# Substitutions in a minibinder against flagellar FliJ

A lone tyrosine stood out among the charged, polar and aliphatic side chains of the largely helical site examined on the flagellar protein FliJ from Bacillales.

Target sequence: MRVFQFHLQKVLDLKEKEKEQAEWAFGKSIQRKNEEEWKLSQLTEHHDEMTMRLQEVQMQTCSASQLISITQYQQSVARSIQNQQRTLHGCEQDVERCQSRLTERMKESQLWQRLREKSLHQFLDDQKQREQKELDEIGTQLYLRRSY

Starting 79-residue minibinder: SEEADRKLREVRDKALEVARENGDADALRFGQLMERAIGADDDERRDLIAQALALAARNDALFPIGMEMMMIVIDDAAQ

Predicted complex (target, then binder):
């Protein structure tokens, strides 16, 4: 009894490893994007809360020095939001790149998996033909022995 | 006033705790700025608080502390 061995198994294994690496890279890019989205959300919430609180103060009651401090802090938060938006855009581009690489590796892996399937079917058909030929030979020997 | 000074010391202590827990250089600087602000005249205190708020604006660990400091500034402005 023969055991199926795909003669290009090392190539299939390599393509599957490359797909796994692309999956890991894609997952990491998503994790990084989510982390930077969370940071942007926190900055935005902070900025919105400041705006609401300042409405409560009624700006006509502020001294010039207090207004300067408030304005400088708001400007700092706004700058931080702009910087974080740029960082997030870079992460989004990284996700797209990783997704494209994963799609390519998936297509390659699927092609090699189909080649292995085709090779297996050919092996199974060949094995079936060998078994039938052996049965035909046994039947011929039995027939020849019955001649009496 | 005394309540305002108490709030500044509370914010300082929170910042120094963040610095100790995380080894966060911005948190340490925030606390140092607050320590100087407590003993400063009005003009220097305002400047030191503005510097501290700028640190809080760019460091996630300091956002709650920055909001507390902003509330102190807002409450003082309302009087």
């Amino acid at each position: 009894m023969r055991v199926f061995q795909f003669h290009l198994q090392k190539v299939l294994d390599l393509k599957e490893k490359e797909k796994e690496q692309a999956e890991w890279a894609f997952g990491k890019s998503i994790q990084r994007k989510n982390e930077e989205e969370w940071k942007l959300s926190q900055l935005t919430e902070h900025h919105d809360e400041m705006t609401m609180r300042l409405q409560e103060v009624q700006m006509q009651t502020c001294s010039a020095s207090q207004l300067i401090s408030i304005t400088q802090y708001q400007q700092s938060v706004a700058r931080s939001i702009q910087n974080q938006q740029r960082t997030l855009h870079g992460c989004e581009q990284d996700v797209e790149r990783c997704q494209s690489r994963l799609t390519e590796r998936m297509k390659e892996s699927q092609l090699w998996q189909r080649l292995r399937e085709k090779s297996l079917h050919q092996f199974l058909d060949d094995q079936k033909q060998r078994e039938q030929k052996e049965l035909d030979e046994i039947g011929t020997q039995l027939y020849l022995r019955r001649s009496y | 006033s005394e309540e305002a000074d108490r709030k500044l010391r509370e914010v300082r202590d929170k910042a120094l705790e963040v610095a100790r827990e995380n080894g966060d250089a911005d948190a340490l600087r925030f606390g140092q700025l607050m320590e100087r602000a407590i003993g400063a005249d009005d003009d220097e205190r305002r400047d030191l608080i503005a510097q501290a708020l700028a640190l809080a604006a760019r460091n996630d660990a300091l956002f709650p502390i920055g909001m507390e400091m902003m509330m102190i500034v807002i409450d003082d402005a309302a009087q």

All structures and changes in binding were predicted by computation, and none was measured in the laboratory. Each candidate was built on the working design, meaning the best binder up to that point, and compared with it. Every substitution was made in the binder.

## M71->D

Engineered into the starting design, M71->D loosened predicted binding. It replaced a flexible hydrophobic side chain in helix 4 with a short acidic one. Neither version could be placed reliably on FliJ, so no contact explained the decline, and M71 stayed.

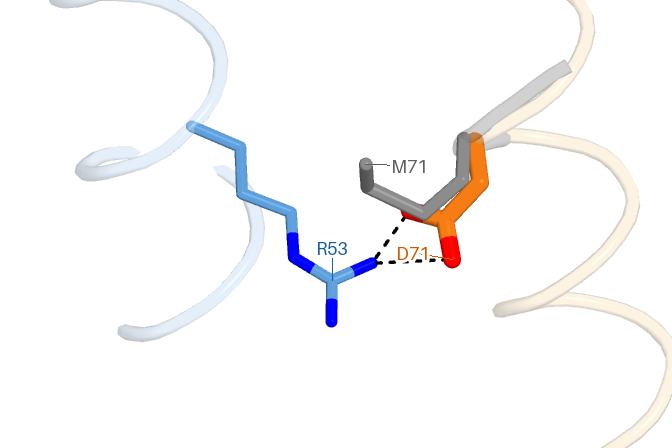
M71->D is shown near target R53, with the old side chain in gray, the new one in orange and the target in blue. The close-ups each come from a single predicted structure, whose polar contacts are dashed; the text goes by what most predictions agree on, which may be fewer bonds.

## R46->L

The next substitution was R46->L, and modelled binding worsened. Leucine removed a positive charge from helix 3, but the binder's position was uncertain before and after, leaving the cause open. R46 was retained.

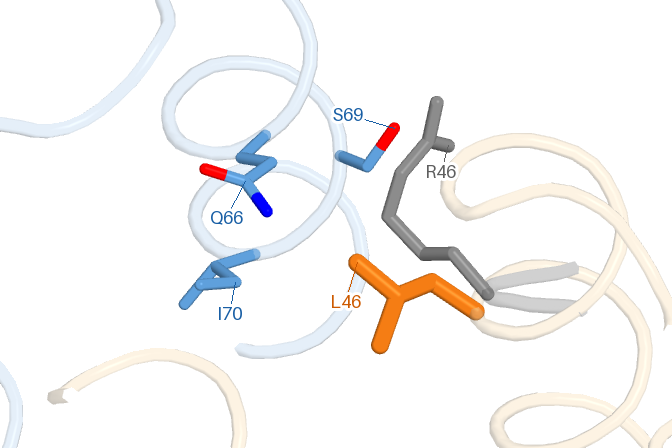
R46->L is shown with target Q66, S69 and I70, the old binder laid onto the new pose.

## R46->Y/D76->S

Checked in silico, R46->Y/D76->S looked like a downgrade. The pair removed a basic residue from helix 3 and an acidic one from helix 4 without yielding a well-defined complex. Neither substitution was kept.

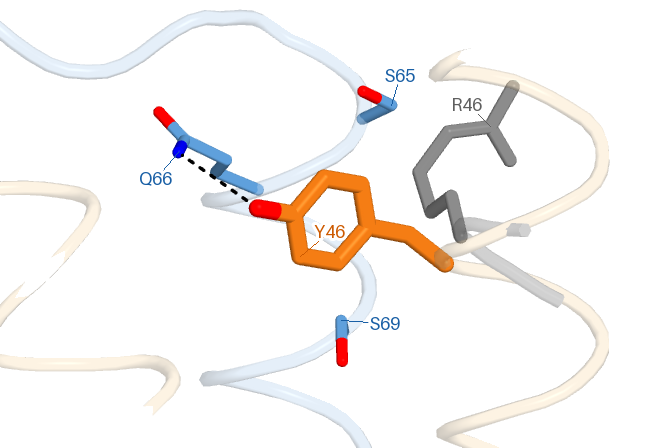
R46->Y appears beside target S65, Q66 and S69.

## I74->Y

With I74->Y, the binder was expected to hold FliJ less avidly. A branched aliphatic residue in helix 4 became a larger, more polar aromatic one. No dependable contacts were available to interpret the loss, and I74 remained.

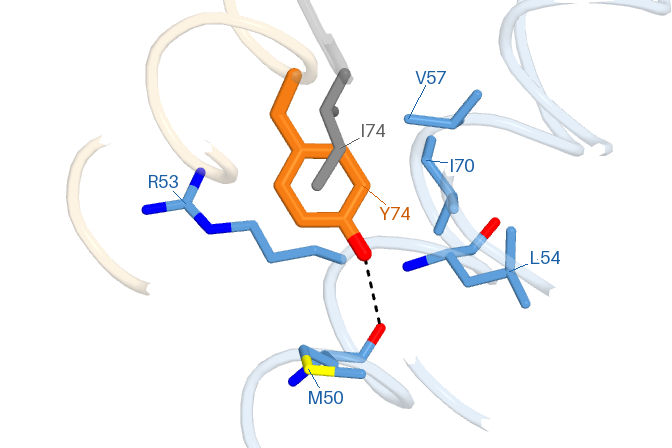
I74->Y is drawn with target M50, R53, L54, V57 and I70.

## A54->M/I74->N

Introduced together, A54->M/I74->N weakened predicted binding. Helix 3 gained bulk, while helix 4 exchanged a hydrophobic side chain for an amide. The binding mode remained unresolved, neither substitution could be blamed separately, and both were dropped.

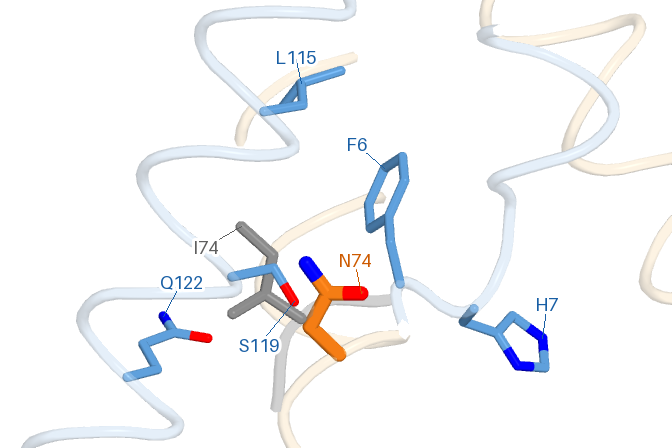
I74->N is shown with target F6, H7, L115, S119 and Q122, the old binder laid onto the new pose.

## M67->N/I74->L

For M67->N/I74->L, computed binding held about level. These helix 4 substitutions left the binder without a settled position, so the tie said little about what either position would tolerate in a formed interface. The starting sequence remained the working design.

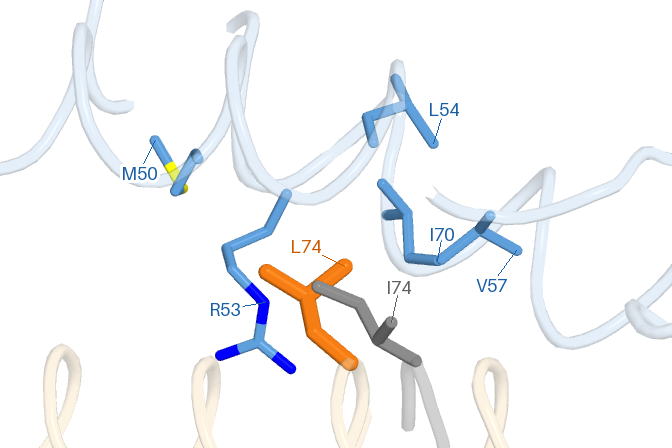
I74->L appears with target M50, R53, L54, V57 and I70.

## D76->S

Evaluated computationally, D76->S made no appreciable difference and was not adopted. The complex was ill-defined with or without this helix 4 carboxylate. The result suggested that the earlier decline with R46->Y/D76->S owed more to the change at binder position 46.

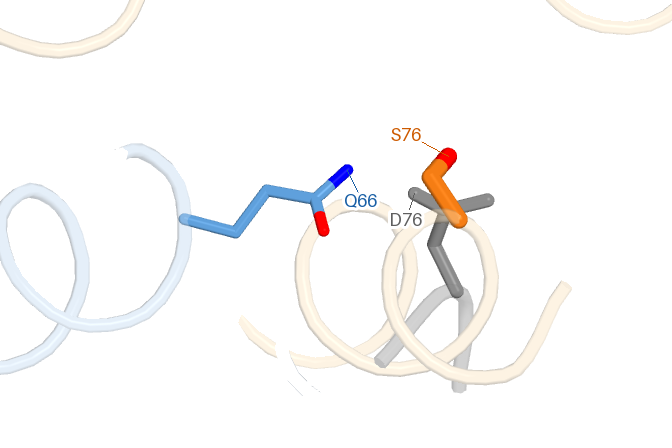
D76->S is shown near target Q66.

## M67->R

With M67->R, the binder was predicted to grip FliJ more avidly. Whereas the methionine version had no reliable placement, this candidate adopted a defined one. From helix 4, R67 formed salt bridges with target E45 and E49, hydrogen-bonded to Q42 and lay against E45 and H46.

Arginine resembles methionine in being long and flexible, but ends in a positively charged group that donates hydrogen bonds. Pairing that group with glutamates a helical turn apart probably fixed the binder's position along FliJ. This candidate became the working design.

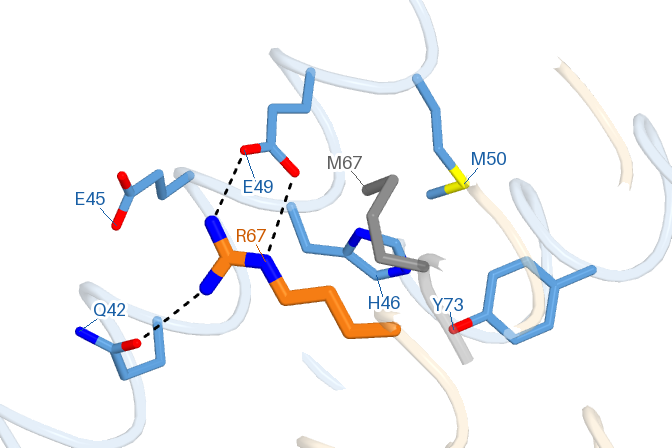
M67->R is drawn with target Q42, E45, H46, E49, M50 and Y73.

## M71->Y

Built into the working design, M71->Y sharply loosened predicted binding. M71 had rested against target R53, and with tyrosine the complex lost its definition. Since aspartate had also fared poorly here, a flexible nonpolar chain may best fit the arginine's aliphatic stem. M71 was kept.

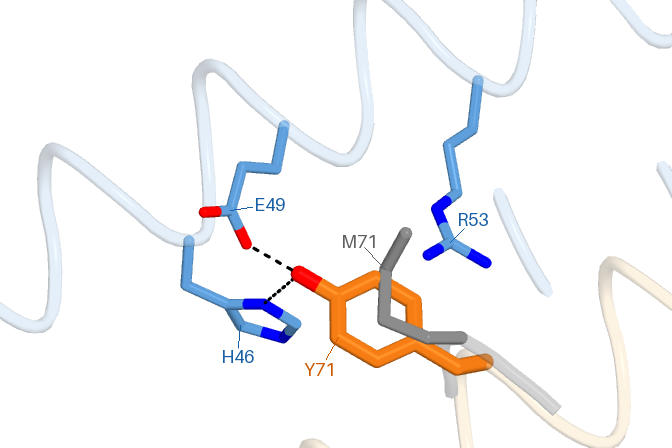
M71->Y appears beside target H46, E49 and R53.

## R67->N

In the case of R67->N, modelled binding worsened. Arginine had engaged target Q42, E45, H46 and E49, whereas the asparagine variant could not be positioned with confidence. Asparagine can form hydrogen bonds, but presumably lacked the reach and charge that the glutamates called for. R67 stayed.

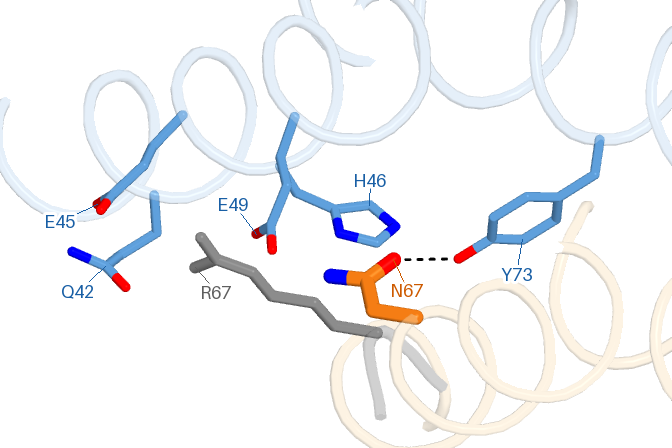
R67->N is shown with target Q42, E45, H46, E49 and Y73.

## D60->R/D75->R

Tested in silico, D60->R/D75->R looked like a severe downgrade. Binder D60, in a loop, had formed a salt bridge with target K39, and D75 in helix 4 had done so with target R53. No credible arrangement survived the charge reversals. Repulsion between like charges was a plausible cause, although the share of each substitution was unknown. Both aspartates were retained.

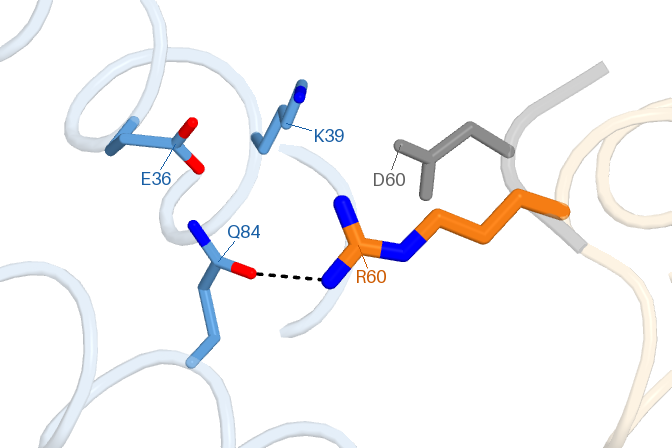
D60->R is drawn with target E36, K39 and Q84.

## L53->E/R67->Y

With L53->E/R67->Y, the binder was expected to bind less tightly. Binder L53 in helix 3 had leaned on target Y73, and R67 had paired with target E45 and E49; afterwards the placement was uncertain. Losing the arginine could have sufficed, as R67->N indicated, so the new glutamate's effect remained unclear. The pair was rejected.

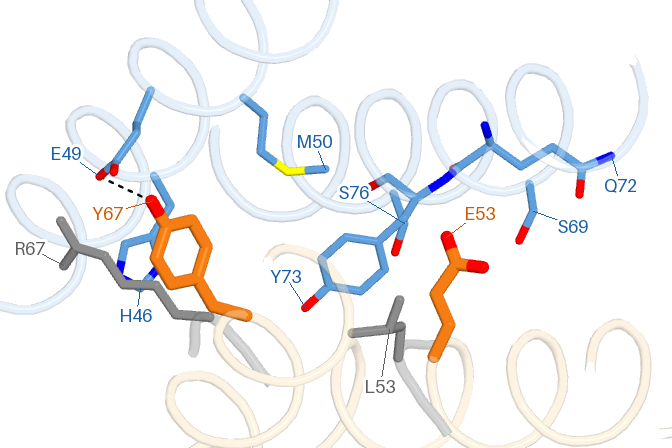
L53->E/R67->Y is shown with target H46, E49, M50, S69, Q72, Y73 and S76.

## L53->S/A77->L

Engineered into the working design, L53->S/A77->L tightened predicted binding. Binder S53 preserved the contact that leucine had made with target Y73. Near the end of helix 4, A77 had made a backbone hydrogen bond to target T61, whereas L77 nestled against target V57, Q66 and I70. Elsewhere, binder R46 gained contact with target S69, and binder M70 lost its packing against target H46, M50 and I70.

Added nonpolar burial by L77 was a reasonable explanation, but neither substitution was tested alone. Both were carried forward.

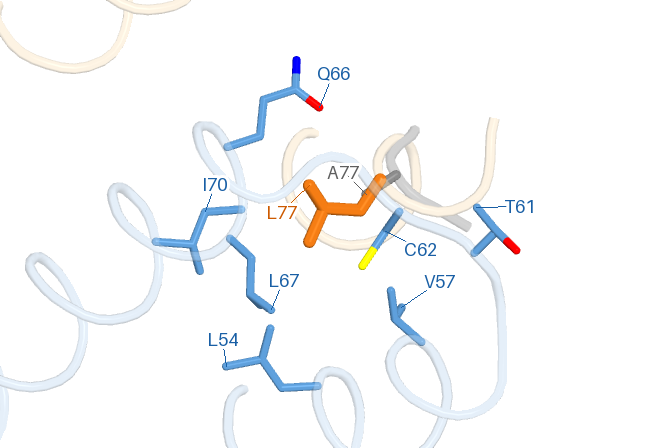
A77->L appears among target L54, V57, T61, C62, Q66, L67 and I70.

## S53->D

The substitution examined next was S53->D, and computed binding declined. Serine had sat against target Y73, while aspartate only grazed H46, S76 and V77, and the binder shifted. Binder R46 gained a hydrogen bond to target S69, and binder I49 and M70 met target Y73 and H46, respectively. However, binder F63 lost target H46, and binder V73 and I74 lost target I70. A carboxylate may have been costly to bury beside the aromatic ring. S53 was kept.

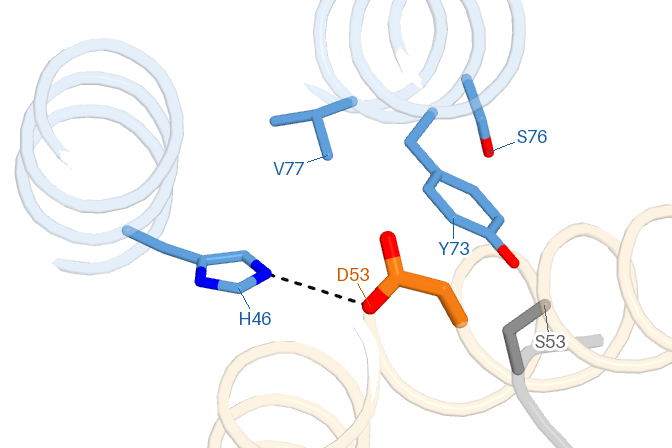
S53->D is drawn with target H46, Y73, S76 and V77.

## R67->N in the S53/L77 background

Rechecked in silico on the updated working design, R67->N looked like a major downgrade. Arginine had still supplied the salt bridges to target E45 and E49 and the hydrogen bond to Q42, and without it the binding mode again became indeterminate. Binder S53 and L77 apparently could not compensate, and R67 remained.

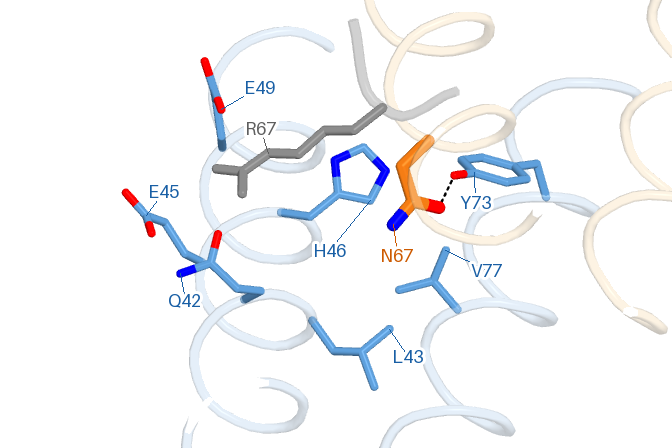
R67->N appears with target Q42, L43, E45, H46, E49, Y73 and V77.

## I74->L

With I74->L, the binder was predicted to bind far less avidly. Leucine touched the same target residues as isoleucine: M50, R53, L54 and I70. Nearby, binder V73 and L77 lost contact with target I70, while binder R46 reached target Q66 and binder A78 gained a backbone hydrogen bond to target Q60.

These changes did not readily explain so large a loss. Isoleucine's branching may have supported close packing around target I70, an advantage that could have gone unseen when M67->N/I74->L was tried without a defined interface. I74 was retained.

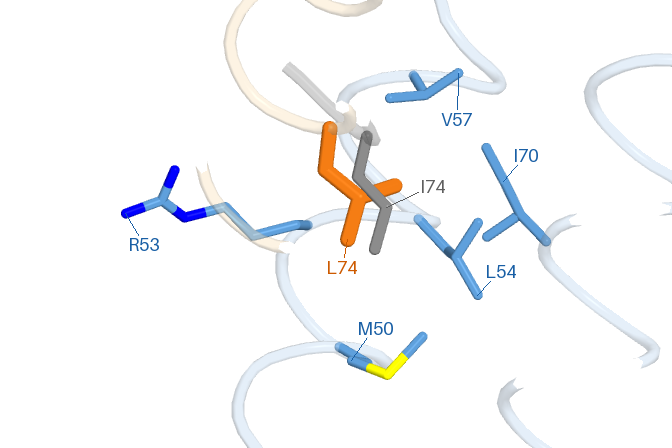
I74->L is shown among target M50, R53, L54, V57 and I70.

## F63->Q/M71->T

Introduced into helix 4, F63->Q/M71->T greatly weakened predicted binding. F63 had covered target Q42, L43 and H46, and M71 had lain along target E49 and R53. With smaller, more polar replacements, the binder no longer docked convincingly. Lost nonpolar packing was a likely cause, though it could not be assigned to either position. Both substitutions were discarded.

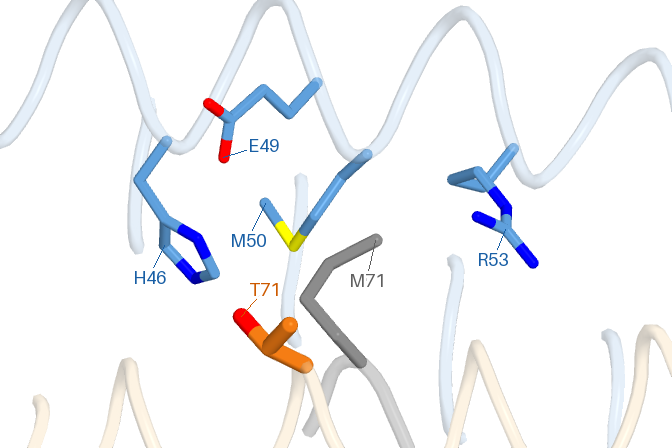
M71->T is drawn with target H46, E49, M50 and R53.

## A57->L

For A57->L, modelled binding improved. Alanine in helix 3 had made no consistent contact with FliJ, whereas leucine reached target Y73, S76 and V77. Binder R46 also gained packing against target Q66, as did binder D60 against target K39. The longer hydrophobic side chain probably filled unused space beside the tyrosine and valine. This candidate became the working design.

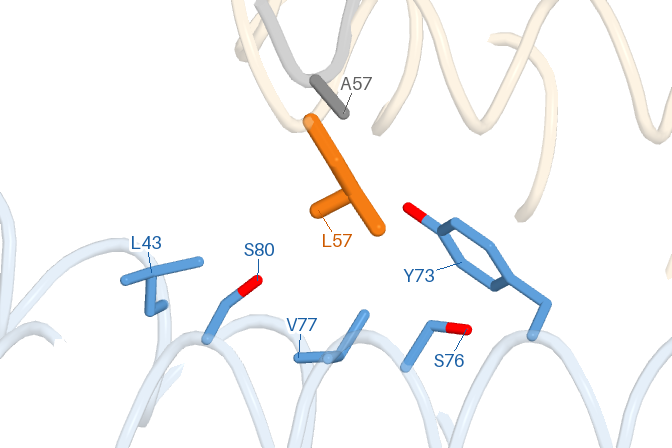
A57->L appears with target L43, Y73, S76, V77 and S80.

## L77->V

Assessed computationally, L77->V looked about neutral. Leucine had contacted target V57, Q66 and I70, while the shorter valine kept Q66 and met C62 instead. This edge of the interface seemed to accommodate either aliphatic residue, and L77 was left in place.

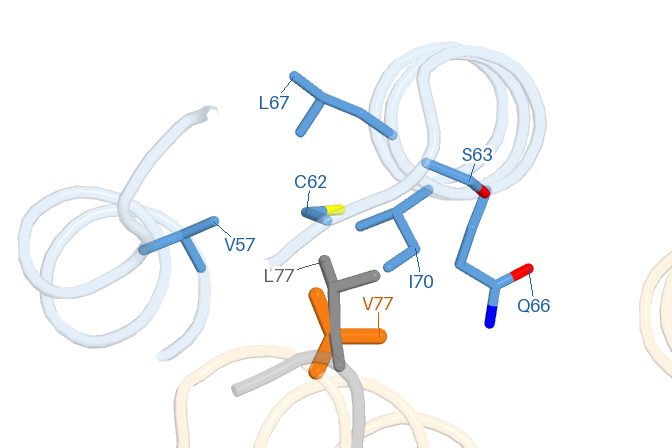
L77->V is shown with target V57, C62, S63, Q66, L67 and I70.

## The design carrying L53->S/A57->L/M67->R/A77->L

The best design overall combined these four substitutions. Its predicted binding was far better than that of the start, and its interface was modelled with confidence.

Final sequence: SEEADRKLREVRDKALEVARENGDADALRFGQLMERAIGADDDERRDLIAQASALALRNDALFPIGREMMMIVIDDLAQ

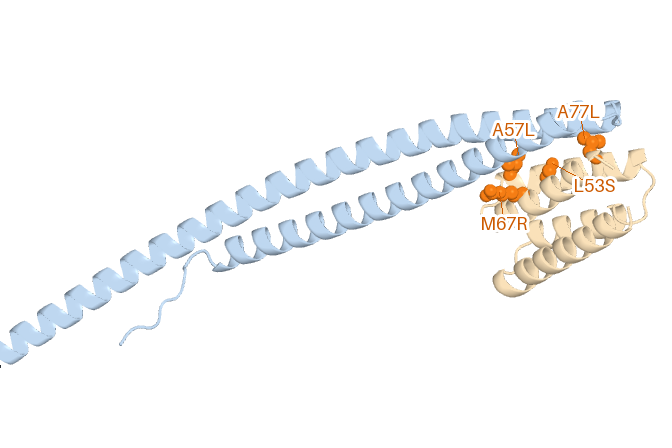
The whole final complex is shown with FliJ in pale blue, the binder in pale orange and the side chains that differ from the start as orange spheres.

## What the predictions favored against FliJ

The predictions favored a long, positively charged side chain at binder position 67, where arginine met target Q42, E45 and E49. Methionine and asparagine both fell short of it. Acidic residues at binder positions 60 and 75 complemented target K39 and R53, and reversing them together was heavily penalized.

Among these charges, helix 4 did best with nonpolar side chains of particular shapes. Isoleucine was preferred at 74, against target M50, R53 and I70, where even leucine was costly in the formed interface. Flexible methionine was preferred at 71 over tyrosine or aspartate. Binder F63 covered target L43 and H46, although its contribution was never isolated, and position 77 accepted leucine or valine.

On helix 3, the models favored leucine over alanine at 57 to reach target Y73 and V77, and neutral serine over aspartate at 53. Overall, they argued against placing an acid beside the target's tyrosine, reshaping the side chains at binder positions 71 and 74, or giving up the arginine that faced the target's glutamates.